The target is xanthine phosphoribosyltransferase from Thermaceae: METYPITIGKITRHVPVVETLPGVHIPLVEIMGDVELVQAAAEGLVKHLPPETDALLTLETSPIVLAHTMSAICGKPYVVVRRKRRPYMQDPIIQEVESLTLGVTETLWLDSRMAEKLMGQNVALVFDVVSSGGTMNALEKVAQKAGANVVARLAAFHQGNSKLPITFLSEIPILQTA

The starting design is a 77-residue minibinder: MFKAKTKEEVKKLSKEELKDYLRDLYLAYKKAEDNDEDFFDKYGYDEDGNLPYAITLFEVFDMSIDFLELLFKAPRN

Predicted starting complex, target first:
Amino acid sequence: METYPITIGKITRHVPVVETLPGVHIPLVEIMGDVELVQAAAEGLVKHLPPETDALLTLETSPIVLAHTMSAICGKPYVVVRRKRRPYMQDPIIQEVESLTLGVTETLWLDSRMAEKLMGQNVALVFDVVSSGGTMNALEKVAQKAGANVVARLAAFHQGNSKLPITFLSEIPILQTA
Amino acid sequence: MFKAKTKEEVKKLSKEELKDYLRDLYLAYKKAEDNDEDFFDKYGYDEDGNLPYAITLFEVFDMSIDFLELLFKAPRN
């Protein structure tokens, strides 16, 4: 199996390379369950956290392990946006992630009780991987609708060629066969 | 009704046809998820017991709009 090396701080992982479309190969980065890698990524991202930051905001699923580990290091709480409406939600903030190219949407949901924790707070957005930035843009809008001030956009990895206003620790390429 | 394509069928798609295919794939996945259906049971294993080419991506990368955008915009030869 072809592998690709990824590095965060002093941690290197040889991750499998997966052919997704014919001739398009993507390194498969899975942080869930990798305590050492998540710890290293969290330590790296906390160093980039603006000192005025009051809370972290992320979304399900894999970014949660990163945000939780960052919170444990820095002492700031974190809030999680959901990708589905849950029956217990009251007056949720609703935000679409749109692909104008593909003509489809996803919906992000944040229960009002969780949104209240963000009101008036300086919030850093946290991701494991950011690629096209559609989800990042939507999460920022969720924070703004909650009355938060977004002070940082942090990712362990950036993937692809998009230029985005993020701070990231490492890049993941899209690999092509000749 | 969505029909998963083989690797060879996907290879033959134009850019516009790929866009439509990825859109249809995403919508089928979301419909199954919204109905609490097992997407793989519906479109999963072919008659030989193999997952269709495009369906394997769901097990690996979690289907999301950002992932589909990444795939669509990736250069192809």

The site spans the target's strand from Val18 to Leu28, the stretch from Val97 to Glu106, and a polar patch from Ser131 to Thr135. The binder's first two helices reach the target's Leu21, Pro22 and Val104, while its fifth helix, from Ile65 to Ala74, contacts each of these regions. All structures and binding changes here come from a computational model, and none is measured. Each step applies a few swaps to the template, the best design so far.

Step 1 is K11R+F67N. The binder's Lys11 rests on target Pro22, and Phe67 grazes target Thr20 and Ile26. Against the template, the pair likely ties on binding. Arg11 keeps the proline contact, as another long, basic side chain might, and Asn67 brushes target Ser131. The aromatic ring was apparently contributing little. The template stays.

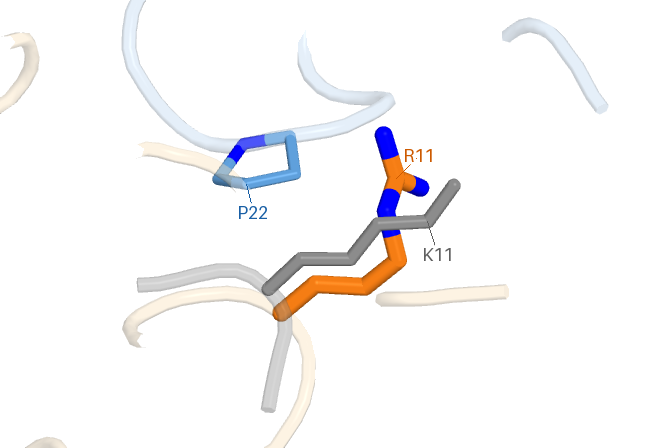
K11R beside target Pro22, with the old side chain gray, the new one orange and target residues blue. In every panel, a dashed line is a polar contact in that particular model; the text counts only contacts that most of the models share.

Step 2 is L27I+L57V+L71I. Leu27 lies against target Val104, while Leu57 and Leu71 both meet target Thr20. Modelled in complex with the target, the variant is seemingly a stronger binder, and it becomes the template. Ile27 eases away from the valine, Val57 keeps the threonine, and Ile71 adds target Leu21. Elsewhere, the binder's Phe67 settles on target Thr20 and Lys73 on target Thr101. Side chains branched near the backbone may fit this strand more snugly, though no single swap can be credited.

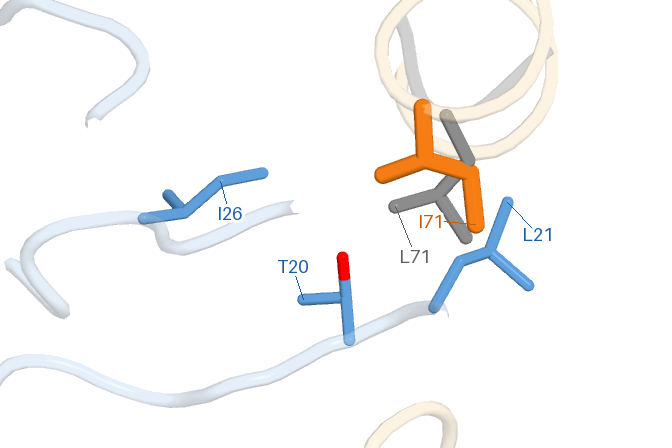
L71I with target Thr20, Leu21 and Ile26.

Step 3 is V10I+N77S. Val10 touches target Pro22, and the terminal Asn77 skims target Thr177 and Ala178. No effect on binding is predicted. Ile10 makes the same contact despite its extra carbon, and Ser77 finds no lasting partner. Both positions seem to tolerate modest changes, and the template is unchanged.

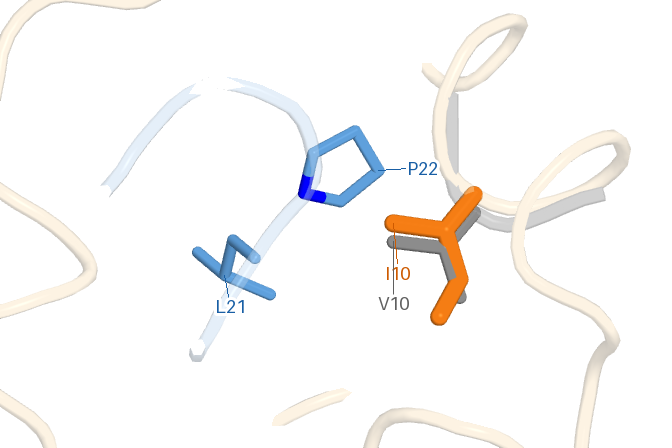
V10I near target Leu21 and Pro22.

Step 4 is E33K+E69R. Glu33 sits against target Lys84, and Glu69 hydrogen-bonds to target Ser99. The prediction is a far worse binder. The complex can no longer be modelled with confidence, so the new contacts are unknown. Both swaps reverse a negative charge: Lys33 could be repelled by the target's lysine, and arginine cannot accept a hydrogen bond as glutamate does. Neither swap is kept.

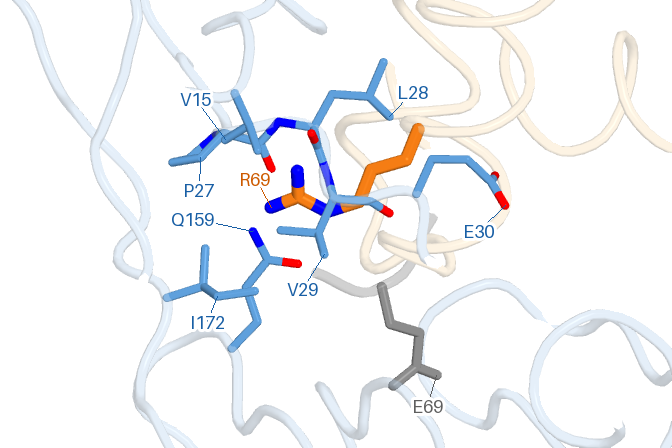
E69R, with the variant laid onto the earlier design's pose, shown with target residues including Pro27, Leu28, Glu30 and Gln159.

Step 5 is K7F+P75V. Lys7 forms a salt bridge with target Glu19 and touches target Pro22, while Pro75 leans on target Gln176 and makes a backbone hydrogen bond to it. With these swaps in place, the binder is predicted to hold the target more tightly. Phe7 spreads across the target's Glu19, Leu21 and Pro22, Val75 turns to that same leucine, and Ile71 extends to target Val24 and Ile26. Covering this nonpolar patch plausibly outweighs the lost polar bonds. The variant is the new template.

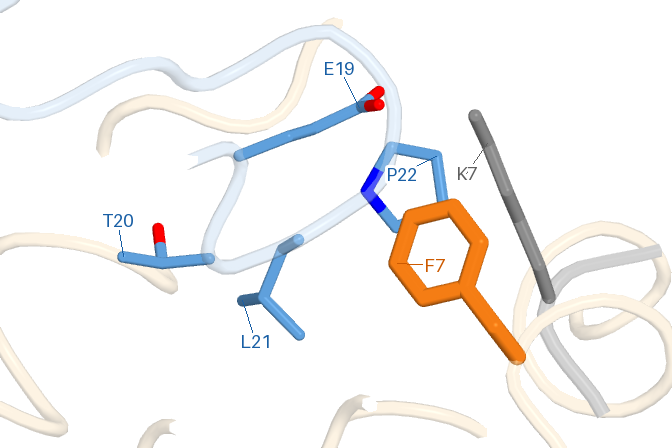
K7F against target Glu19, Thr20, Leu21 and Pro22.

Step 6 is F7Y+V75F. Phe7 covers the target's Glu19, Leu21 and Pro22, and Val75 shares the leucine. The pair has a neutral influence on modelled binding. Tyr7 hydrogen-bonds to target Glu19 but gives up the leucine, while Phe75 adds the proline. Gains and losses may cancel, since a hydrogen bond near the surface competes with water. The template holds.

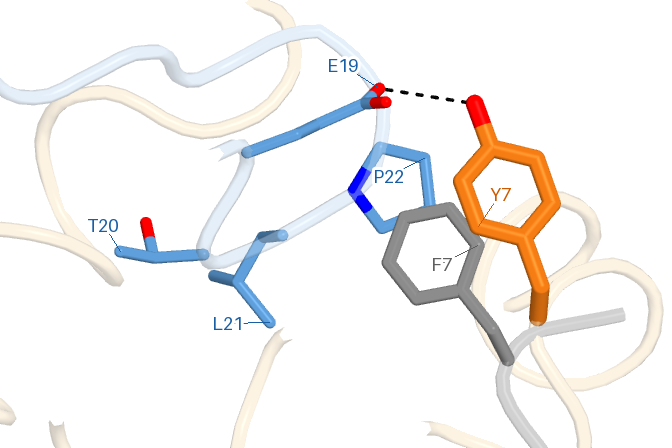
F7Y alongside the target strand from Glu19 to Pro22.

Step 7 is F7M+K11A. It again replaces Phe7, on the target's Glu19, Leu21 and Pro22, together with Lys11, on the proline. Compared with the template, this likely comes out even on binding. Met7 reaches the same partners, and even the small Ala11 still touches the proline. This suggests that position 7 needs no aromatic ring and position 11 no charge. The swaps are set aside.

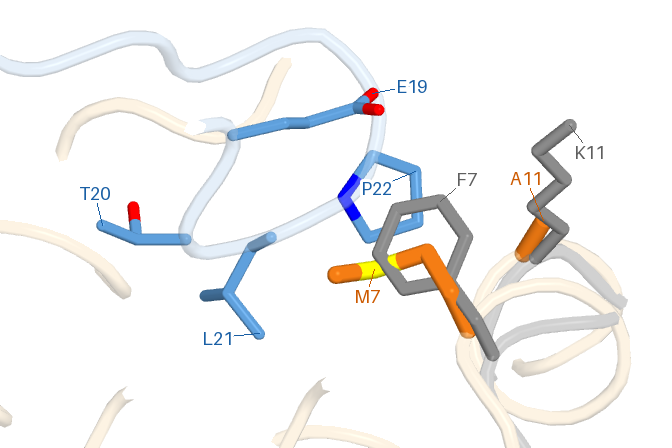
F7M and K11A with target Glu19, Thr20, Leu21 and Pro22.

Step 8 is L18I+I27F+I71L. Leu18 contacts target Leu21, Ile27 just reaches target Val104, and Ile71 nestles among the target's Thr20, Leu21, Val24 and Ile26. In the modelled complex, the variant appears to be a weaker binder. Ile18 keeps its partner and Phe27 presses closer to the valine, but Leu71 loses target Leu21 and Val24. Together with step 2, this hints that isoleucine's shape suits position 71, although position 27 also changes both times. The template keeps its place.

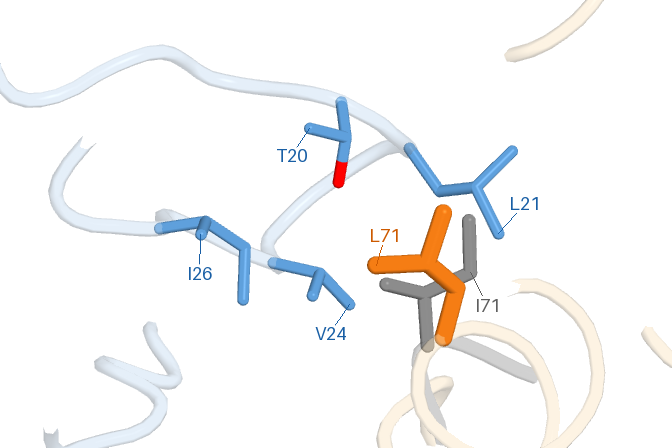
I71L among target Thr20, Leu21, Val24 and Ile26.

Step 9 is L22W+D66Q. Leu22 rests on target Leu21. Asp66 hydrogen-bonds to the target's Ser132 and Thr135 and to the backbone of its Gly134 and Thr135. The computed effect on binding is strongly unfavorable. Gln66 keeps a bond to target Thr135 and gains a backbone bond with target Ser131, but the rest of the network disappears. A short carboxylate is well suited to a loop lined with hydroxyls and backbone amides, and a longer, neutral group probably fits poorly. Trp22 still touches the leucine, but its bulk may also matter, as Phe7 loses target Leu21 and Pro22. Both swaps are dropped.

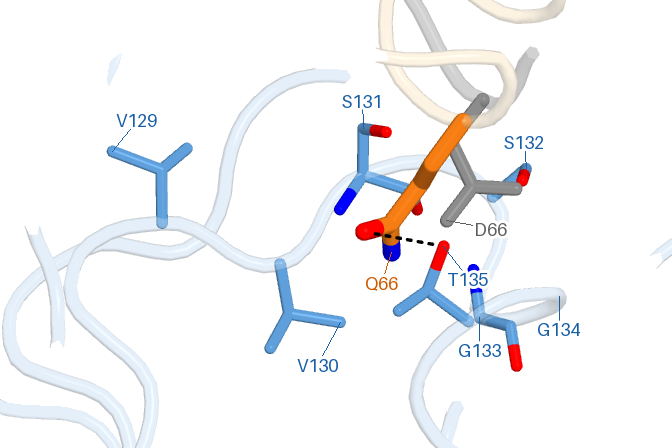
D66Q at the target segment from Val129 to Thr135.

Step 10 is K11P+F58V. Lys11 meets target Pro22, and Phe58 lightly touches target Thr20 and Leu21. A worse binder is the expected result. Pro11 retains its contact, while Val58 has no steady partner on the target. Since arginine and alanine are tolerated at position 11, any cost there probably comes from proline disturbing the helix. The smaller Val58 could also leave a gap. The template stands.

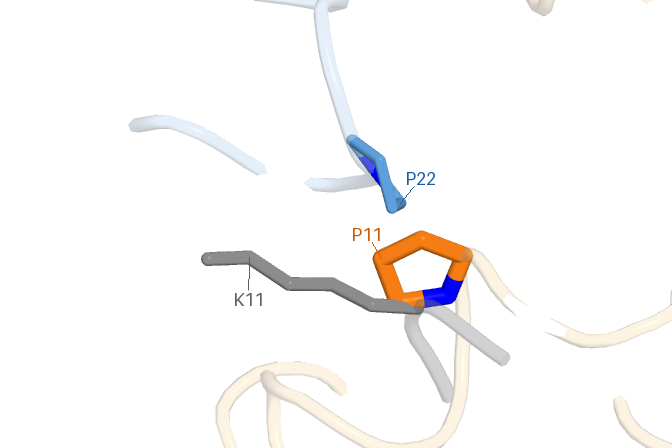
K11P next to target Pro22.

Step 11 is L70V+V75W. Leu70 fits against the target's Ser131, Gln159 and Ile174, and Val75 against its Leu21. Carrying these swaps, the binder is predicted to grip the target more loosely. Val70 trades target Gln159 for Ser132. Trp75 spreads over the target's Leu21, Pro22 and Val24 and hydrogen-bonds to the proline's backbone, so added contacts are no guarantee of a gain. Valine may be too short for the site at position 70. The template is retained.

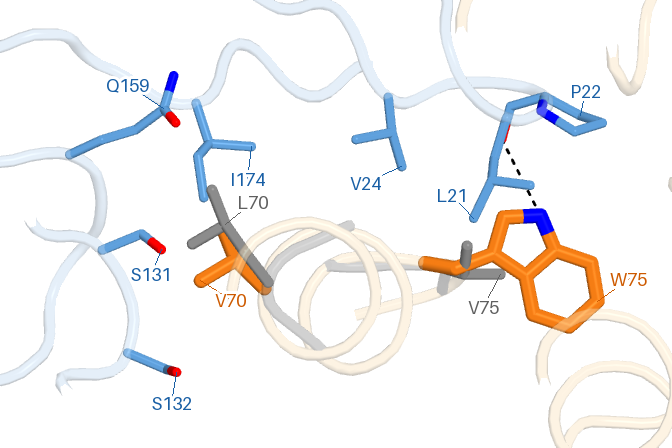
L70V and V75W with target Leu21, Pro22, Val24, Ser131, Ser132, Gln159 and Ile174.

Step 12 is Y53N+L68W+R76H. Tyr53 lies on target Glu19 and hydrogen-bonds to its backbone. Leu68 grazes target Leu102, and Arg76 skims the target's tail from Gln176 to Ala178. In the model, the set heavily disfavors binding. Asn53 hardly reaches the glutamate, His76 loses the tail, and Trp68 presses on the leucine. Lost aromatic cover and crowding by tryptophan are both plausible causes. The hydrogen bond is a weaker suspect, since it also vanishes in step 7 without a net penalty. Nothing is carried forward.

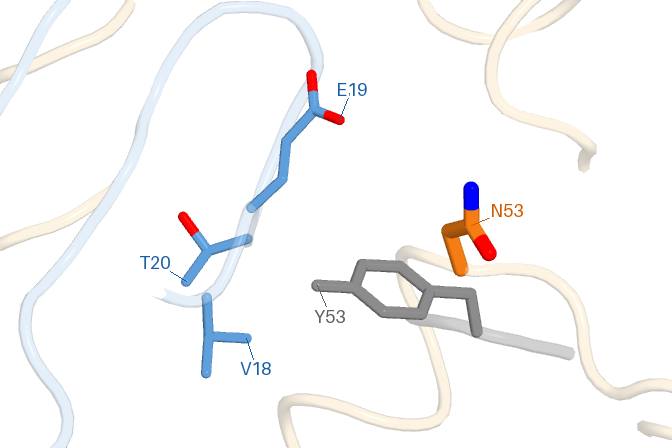
Y53N near target Val18, Glu19 and Thr20.

Step 13 is Y53S+L70V+V75E. Tyr53 starts on target Glu19, Leu70 on the target's Ser131, Gln159 and Ile174, and Val75 on its Leu21. Against the template, the trio likely loses on binding. Ser53 makes no stable contact, Val70 again misses target Gln159, and Glu75 brings a charge up to the target's nonpolar Leu21 and Val24. The recurrence of L70V strengthens the case for leucine without isolating it. The template remains.

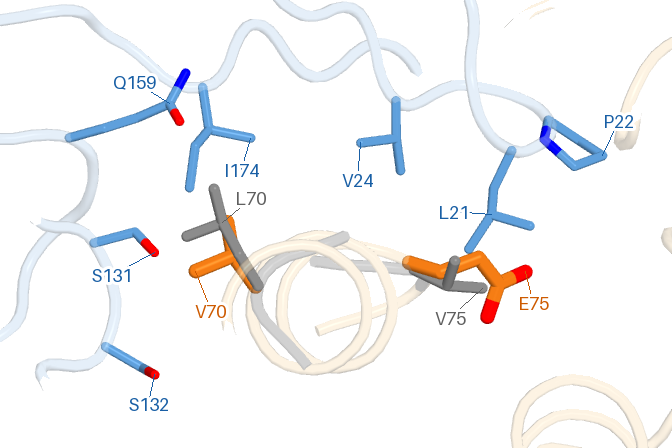
L70V and V75E with target Leu21, Pro22, Val24, Ser131, Ser132, Gln159 and Ile174.

Step 14 is Y26R+F61M+L68Y. Tyr26 sits on target Val104, Phe61 spans the target's Thr20, Ile26 and Leu28, and Leu68 brushes its Leu102. Modelled with the target, this variant is seemingly a weaker binder. Arg26 forms a salt bridge with target Glu106 and Tyr68 leans on target Leu102, but Met61 has no steady hold. An exposed ion pair probably cannot repay the loss of two rings from largely nonpolar surfaces. The swaps are discarded.

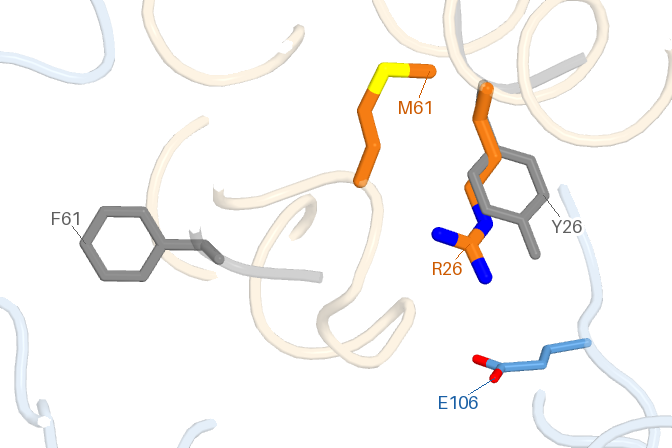
F61M and Y26R with target Glu106, the old binder laid onto the new pose.

Step 15 is P52K+R76K. Pro52 has no regular contact with the target, and Arg76 skims the target's Gln176, Thr177 and Ala178. The predicted effect on binding is favorable, and the variant becomes the template. Lys52 also stays clear of the target, and Lys76 only grazes target Gln176. Elsewhere, Phe58 settles on target Thr20, while Tyr53 leaves target Glu19 and Phe7 leaves target Leu21. These contacts do not explain the gain.

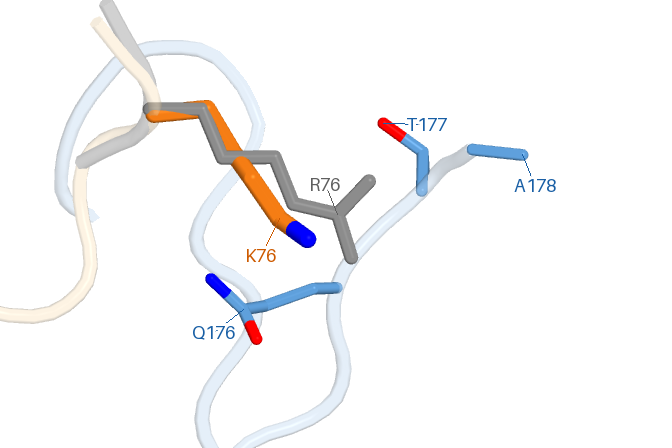
R76K beside target Gln176, Thr177 and Ala178.

The best design overall carries K7F+L27I+P52K+L57V+L71I+P75V+R76K, from steps 2, 5 and 15. Its interface is modelled confidently, and it is predicted to bind far better than the start.

Its sequence is: MFKAKTFEEVKKLSKEELKDYLRDLYIAYKKAEDNDEDFFDKYGYDEDGNLKYAITVFEVFDMSIDFLELIFKAVKN

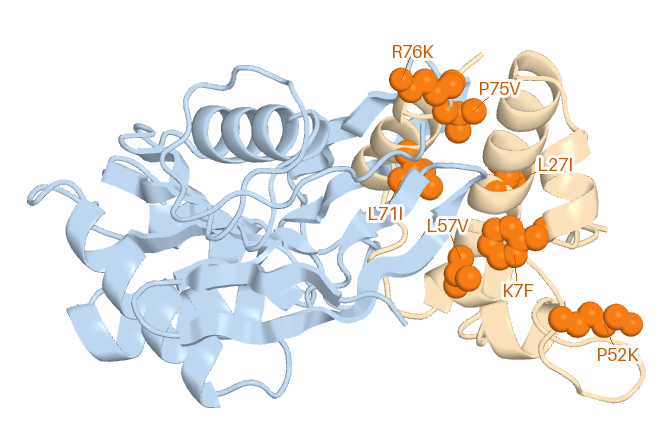
The whole final complex, with the target pale blue, the binder pale orange and side chains that differ from the start as orange spheres.

Because the swaps come in groups, preferences at single positions are inferences. The predictions favor nonpolar cover for the target's strand from Val18 to Leu28, supplied by the binder's Phe61, Ile71, Val57, Phe58 and Val75, with phenylalanine, tyrosine or methionine at position 7. They also favor keeping Tyr26 on target Val104, and a side chain as long as Leu70 between target Gln159 and Ile174. Ile65 and Phe72, which are never varied, cover the target's stretch from Ser99 to Glu106.

The polar parts of the site appear to want acids: Asp66 for the target's Ser132 to Thr135 loop, Glu69 for its Ser99 and Thr101, and Glu33 near its Lys84. The predictions argue against reversing or removing those charges, placing proline in the first helix, shrinking Tyr53 or Leu70, and putting large rings at positions 22 or 68. A new salt bridge or hydrogen bond is not expected to be enough when it comes at the cost of close packing.